A binder for this site on the DUF6950 family protein from Sphingobium had to reconcile two kinds of chemistry. Strands offered nonpolar side chains that could be buried, while the adjoining loops carried both arginines and acidic residues, which are costly to strip of water without a suitable partner.

Target sequence: MRDFEALDRYLAERAAMPFQWGKNDCVSFYAGAAKALCGARLLKGMRWGSEAGAARLVNEMGGLKDAISSRLAPIEPAFAQRGDAAGVHDERFGLLLMVVEGSLLVGPGNGRRLMRAPRSAMLCAWSLPRE

Starting design, a helical minibinder of 80 residues: MSEIEELLERMIREYKEAFEEAGMEISLEDFESFLRILRSTMKARGMSEEEAEAFMEKRVEEYFPGLLEEERRRRRRRRR

Modelled complex:
């Protein structure tokens, strides 16, 4: 059961937040959305505070895609629904994690607006966990 | 038109249509974020730098007249 009103409140709050490793980066952004939608605690016991710290954790888990697949079930992009996770190409990080939000994908912004991407940019997707 | 270019065109159309349907204008910041994703997709799909630049100068400029130059000016100012 997905609480879309909670998601709307979460996204509104995060639109005003600057990007910050460990607090408002693509992974922590999605984890917060999942918590709002269904109470999931995807990052329990995990902490980082820098790009290097994030990279180290991801590397220990075998890369970002594998790390996400260990916590969320992969699905075909065509089946991704509002609240599901989407992976998008990024030159710097290889993959960015974003939230499916209708015809757009959303991610952490710079404190003025959320980052947005077209749904067709989605390379891969994962289903939001059930309770 | 190649499969890669068809994907890029679809990405552009979807992006513009979603903003239009939401009653939103595409800001320079929105464009910069979108451009990052578009360039990353070009590279990941094997476009050469020459092919990517040609697409930028012709197709992206056509869809977003003036924004590419604005983005380049903003980048130059930030590097001081």
């Amino acid at each position: 059961m997905r609480d879309f009103e909670a998601l709307d409140r979460y996204l509104a709050e995060r639109a005003a937040m600057p990007f910050q490793w460990g607090k408002n980066d693509c992974v922590s952004f999605y984890a917060g959305a999942a918590k709002a939608l269904c109470g999931a605690r995807l990052l329990k016991g995990m902490r980082w505070g820098s790009e290097a710290g994030a990279a180290r954790l991801v590397n220990e888990m075998g890369g970002l895609k594998d790390a996400i697949s260990s916590r969320l079930a992969p699905i075909e992009p065509a089946f991704a629904q509002r609240g599901d996770a989407a992976g998008v190409h990024d030159e710097r990080f290889g993959l960015l994690l974003m939230v499916v939000e209708g015809s757009l994908l959303v991610g952490p912004g710079n404190g003025r607006r959320l980052m947005r991407a077209p749904r067709s940019a989605m390379l891969c997707a994962w289903s939001l966990p059930r309770e | 038109m190649s499969e890669i270019e068809e994907l890029l065109e679809r990405m552009i159309r979807e992006y513009k249509e979603a903003f239009e349907e939401a009653g939103m204008e595409i800001s320079l910041e929105d464009f910069e974020s979108f451009l990052r994703i578009l360039r990353s997709t070009m590279k990941a799909r094997g476009m050469s730098e020459e092919e990517a630049e040609a697409f930028m100068e012709k197709r992206v400029e056509e869809y977003f007249p003036g924004l590419l130059e604005e983005e380049r000016r903003r980048r130059r100012r930030r590097r001081r």

All structures and binding changes described here were computed, and none was checked by experiment.

At the start, the binder's first helix lay along target L104 and R116 through A121. Its second helix covered target V88 through E91 and M115, and reached target R112 and R113 with acidic side chains. Each trial mutated the reference, the best design up to that point.

## Trial 1: A18T+F19L

The predicted outcome of A18T+F19L for engagement of the target was a large loss. In the first helix, T18 added target S103 to alanine's contact with L104, but L19 exchanged phenylalanine's partner, target R116, for L104. Binder Y15 also lost R116. Uncovering that arginine may have been costly, despite its new salt bridge with binder D30. The starting design remained the reference.

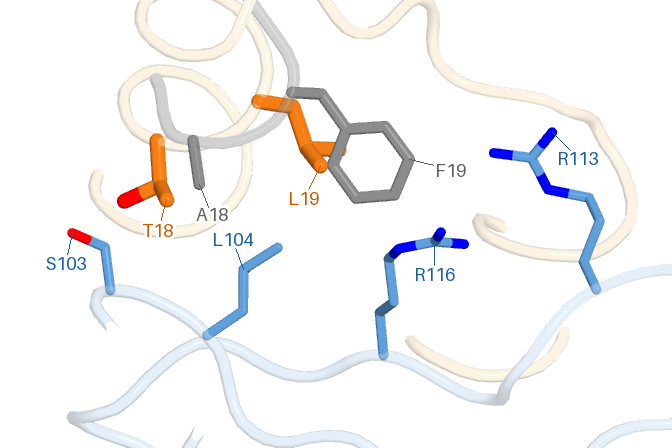
A18T+F19L near target S103, L104, R113 and R116, with old side chains gray, new ones orange and target residues blue. These views use one predicted model apiece and draw its polar contacts as dashes; the text goes by what most predictions agree on, which may be fewer bonds.

## Trial 2: E29D+M56E

Modeling suggested that, upon E29D+M56E, the binder gained affinity. In the second helix, D29 kept the salt bridge to target R112 and added a hydrogen bond to target N110. The shorter side chain plausibly placed its carboxylate within reach of both. Position 56, in the third helix, had no persistent target contact before or after, though an indirect contribution remained possible. Both mutations entered the reference.

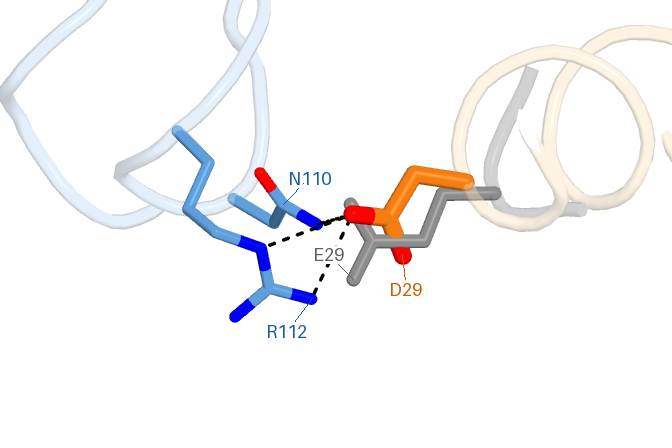
E29D beside target N110 and R112.

## Trial 3: A18Y+D29N+A44F

Introduced into this binder, A18Y+D29N+A44F was predicted to be neutral for binding. N29, lacking a charge, lost the salt bridge to target R112 and only grazed N110. Meanwhile Y18 extended from target L104 to R116, and F44, in the second helix, from target H89 to L123. The added aromatic surface may have offset the lost polar interactions. The reference was unchanged.

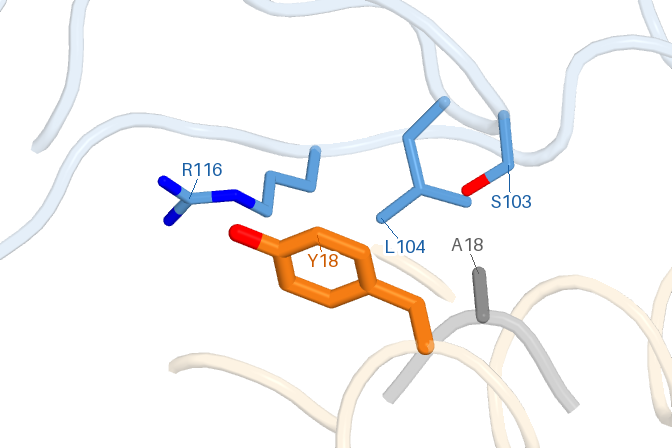
A18Y with target S103, L104 and R116.

## Trial 4: Y15F+F19M+S40A

For Y15F+F19M+S40A, the computed outcome was an improvement. F15 preserved tyrosine's contacts with target R116, A117 and P118. Flexible M19 touched both target L104 and R116, where phenylalanine had reached only the arginine. In the second helix, A40 stayed against target H89 and D90 while giving up serine's hydrogen bond to the E91 backbone. Better nonpolar fit was a reasonable explanation, but no single mutation could be credited. All three were carried forward.

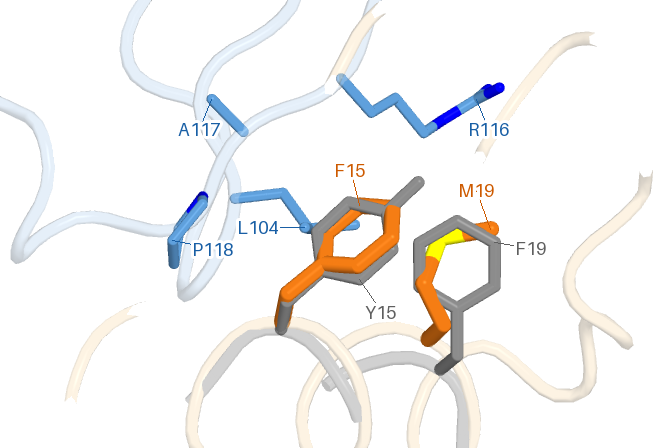
Y15F+F19M against target L104, R116, A117 and P118.

## Trial 5: M11R+I37T

Modeling suggested that M11R+I37T cost the binder much of its affinity, and it yielded no reliable bound structure. In the reference, M11 of the first helix rested against target S120 and A121, while I37 of the second covered target V88, M98 and M115. Putting a charge at one spot and a smaller, polar group at the other probably undermined nonpolar burial. Neither was kept.

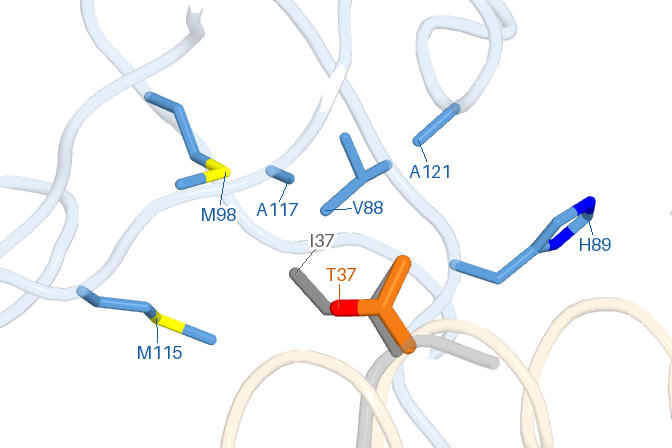
I37T, with the variant laid onto the reference pose, near target V88, M98 and M115.

## Trial 6: M11G+A18I+I37K

M11G+A18I+I37K was a severe predicted setback, again without a trustworthy pose. Glycine removed the side chain that had met target S120 and A121, isoleucine added bulk beside target S103 and L104, and lysine brought a charge to the target's V88, M98 and M115 patch. Any of these could have hurt, and the reference stood.

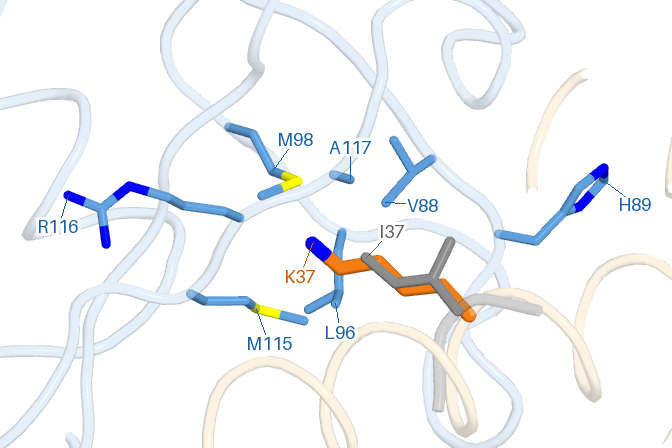
I37K, with the variant superimposed on the reference pose, near target V88, M98 and M115.

## Trial 7: M11Q+T41S+K43L

The predicted result of M11Q+T41S+K43L was a loss of binding. Q11 still met target S120 and A121, and S41 still met target H89. L43, in the second helix, touched target E91 but could not reproduce lysine's salt bridge. Binder E49 also came close to E91, and binder E14 lost its hydrogen bond to the target S120 backbone. Poorer charge matching around E91 may have contributed. The variant was dropped.

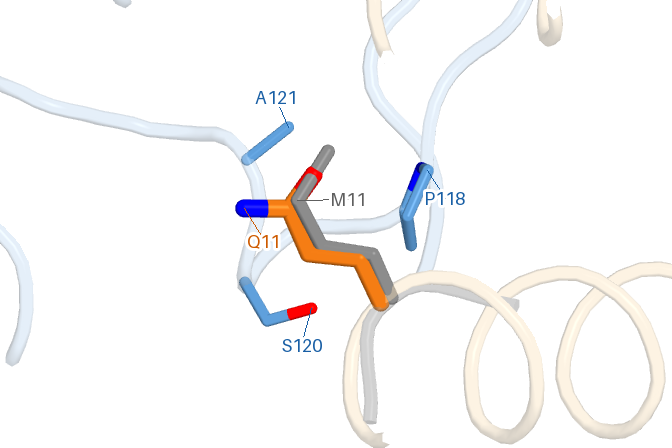
M11Q beside target P118, S120 and A121.

## Trial 8: M24R+R59Y+F64L

Upon M24R+R59Y+F64L, modeled affinity fell sharply. Binder M24, in the loop between the first two helices, had lain against target R116. Arginine kept that contact but set two positive charges together, a likely source of repulsion. Binder I37 also lost target V88 and M98. Positions 59 and 64 stayed off the interface, although they could have affected the binder's fold. None was retained.

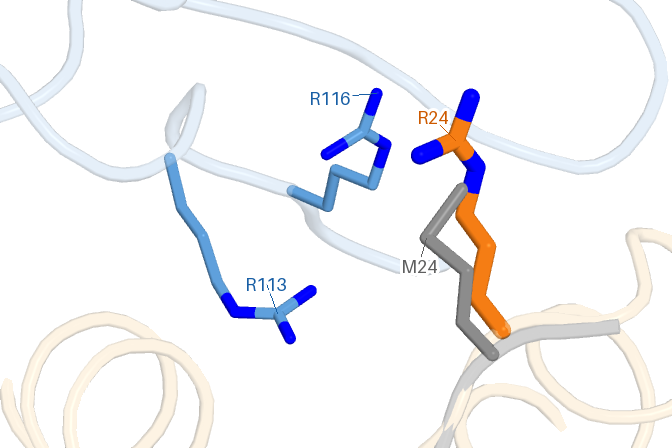
M24R near target R113 and R116.

## Trial 9: E14Q+A40F

Introduced into the reference, E14Q+A40F was a major setback for predicted binding. Q14, in the first helix, kept glutamate's hydrogen bonds to the side chain and backbone of target S120. F40 added target E91 to its contacts with H89 and D90, but binder I37 lost target V88. The ring may have propped the second helix away from the nonpolar patch. The reference stayed.

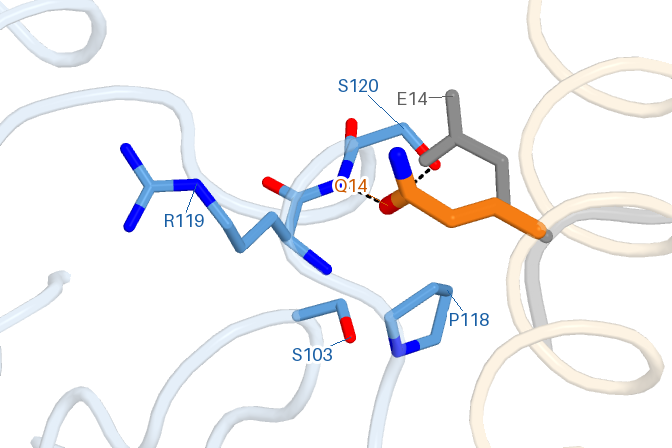
E14Q with target S103, P118, R119 and S120.

## Trial 10: I12V+A18G

The computed outcome of I12V+A18G was essentially no change. Position 12 made no lasting target contact with either side chain. Without alanine's methyl group, G18 only brushed target S103 and L104. Binder M19 lost L104, while binder M11 regained target P118. The methyl therefore seemed dispensable in this combination, but the variant did not replace the reference.

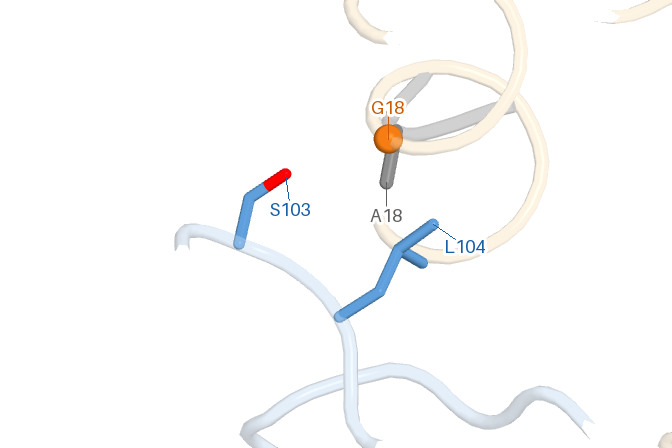
A18G beside target S103 and L104.

## Trial 11: R10N+F15W+S27Q

Modeling suggested that the binder retained its affinity upon R10N+F15W+S27Q. W15 stayed against target A117 and P118 and formed a hydrogen bond to the R116 backbone, so a larger ring apparently fitted. N10, like arginine, scarcely reached target S120, and Q27 made fuller contact with target R113 than serine had. The new interactions brought no net benefit and were not adopted.

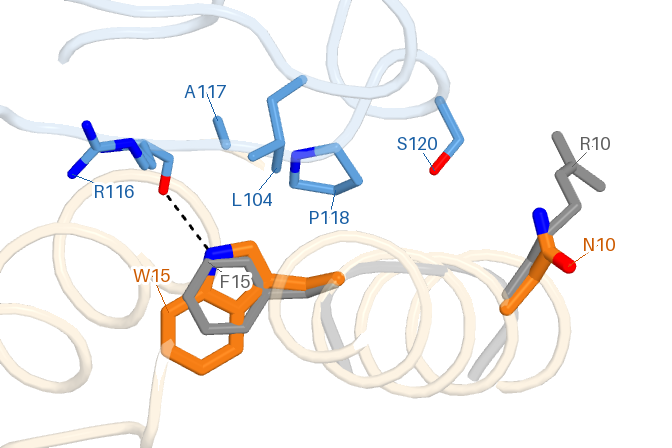
F15W+R10N with target L104, R116, A117, P118 and S120.

## Trial 12: D30H+R45K

D30H+R45K was a neutral change for predicted binding. In the second helix, H30 replaced aspartate's salt bridge to target R113 with simple contact, and K45 remained as marginal to target H89 as arginine had been. The bridge from binder R36 to target D90 also disappeared. These ion pairs may have been worth little, as is common where water competes for the charges. The reference held.

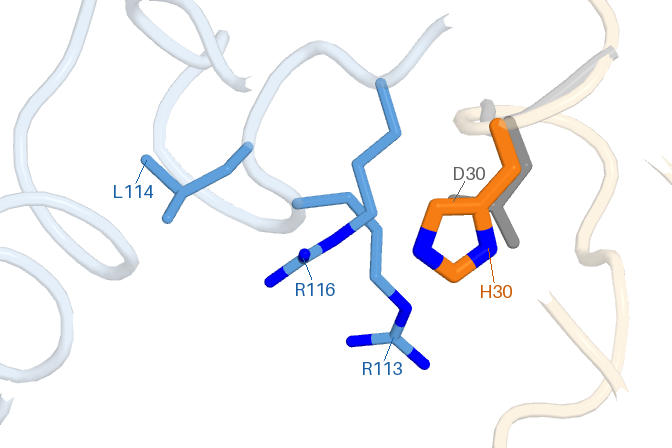
D30H near target R113, L114 and R116.

## Trial 13: F15V+F34W

For engagement of the target, F15V+F34W produced a large predicted loss. V15 reached only target P118, giving up R116 and A117, and binder M19 lost target L104. W34, in the second helix, touched P118 just as phenylalanine had. Valine was probably too short to replace the ring, although crowding by tryptophan could not be excluded. Both were discarded.

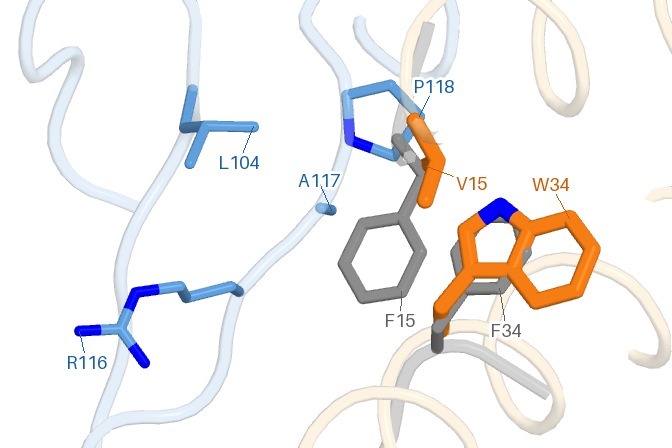
F15V+F34W against target L104, R116, A117 and P118.

## Trial 14: M19A+R45N

According to the model, the binder lost affinity upon M19A+R45N. Methionine had spanned target L104 and R116, whereas A19 held on to neither. Position 45 remained at the fringe of target H89. The missing reach at position 19 was thus the likelier cause, and the reference was kept.

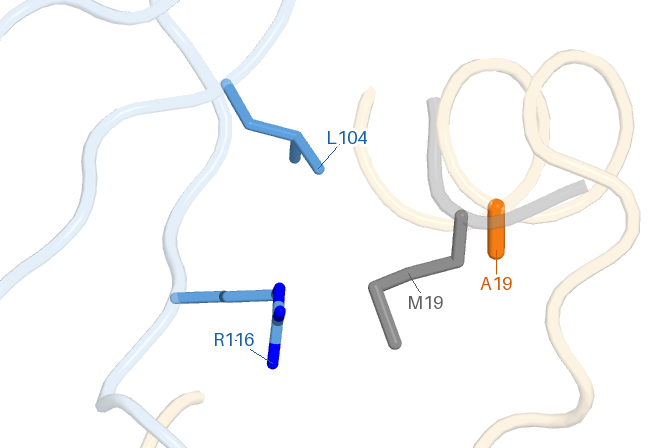
M19A near target L104 and R116.

## Trial 15: M11L+E14Q

Introduced together, M11L+E14Q left expected binding about the same. Leucine preserved methionine's contacts with target S120 and A121. Q14 still hydrogen-bonded to S120, though no longer to its backbone. This tolerance of E14Q pointed toward A40F as the main liability in trial 9, without proving it. The reference did not change.

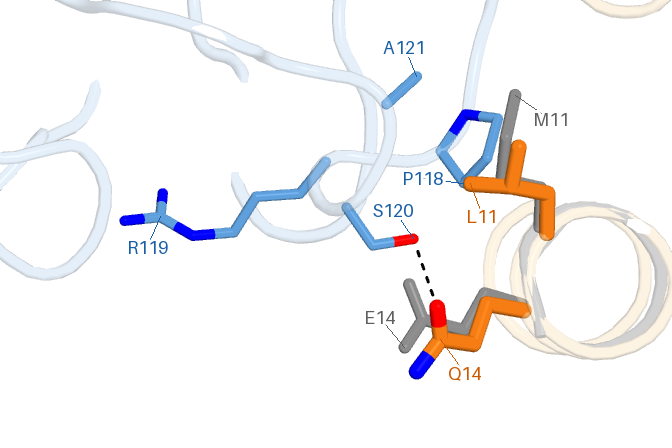
M11L+E14Q with target P118, R119, S120 and A121.

## Trial 16: L7F+F15Y

The modeled outcome of L7F+F15Y was no appreciable change. F7, early in the first helix, only skimmed target S120, as leucine had. Y15 kept target A117 and P118 but lost R116. Since restoring tyrosine was tolerated, the gain in trial 4 may have owed more to F19M or S40A. Neither L7F nor F15Y was kept.

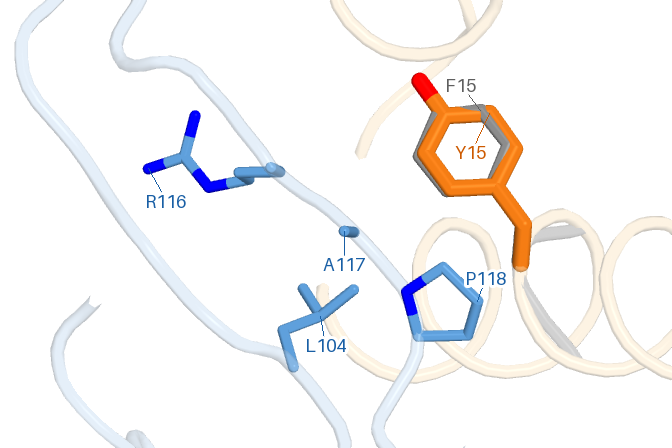
F15Y beside target L104, R116, A117 and P118.

## Trial 17: A18Y+E25Q

Modeling suggested that A18Y+E25Q weakened binding. Y18 touched target S103 and L104, as alanine had, and Q25 kept the binder loop's backbone hydrogen bond to target R113. However, binder F15, M19 and I37 lost target A117, L104 and M98, respectively. Tyrosine may have crowded its neighbors, but it had been tolerated in trial 3 on a different background, and removing a negative charge near R113 could also have mattered. The variant was set aside.

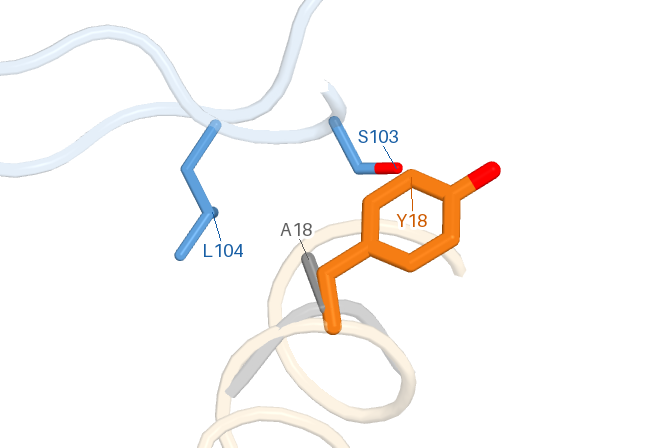
A18Y against target S103 and L104.

## The resulting design

The best design was the reference established in trial 4, carrying Y15F+F19M+E29D+S40A+M56E. It was predicted to bind far better than the start, with a confidently modeled interface.

Final sequence: MSEIEELLERMIREFKEAMEEAGMEISLDDFESFLRILRATMKARGMSEEEAEAFEEKRVEEYFPGLLEEERRRRRRRRR

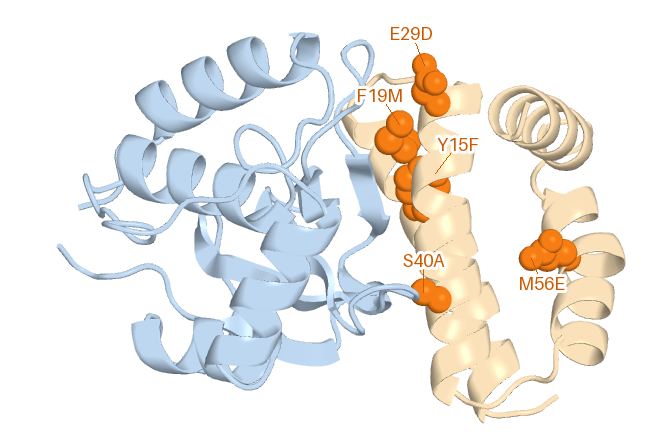
The whole final complex, with the target pale blue, the binder pale orange and side chains that differ from the start as orange spheres.

## What the target wanted

The predictions favored a nonpolar core, although every inference rested on combined mutations. On the binder, that meant an aromatic ring at 15 over target A117 and P118, methionine at 19 spanning target L104 and R116, and isoleucine at 37 on target V88, M98 and M115. Methionine or leucine suited position 11 beside target S120 and A121, and alanine suited 40 against target H89 and D90. Position 18 tolerated glycine as well as alanine, while larger residues had neutral or unfavorable results.

Around that core, the favored design placed aspartate at 29 for target N110 and R112, a hydrogen-bonding side chain at 14 for target S120, and lysine at 43 for target E91. The salt bridge from position 30 appeared less important.

The predictions argued against short side chains at 15 or 19, polar or charged ones at 11 or 37, a bulky ring at 40, and a positive charge at 24 beside target R116.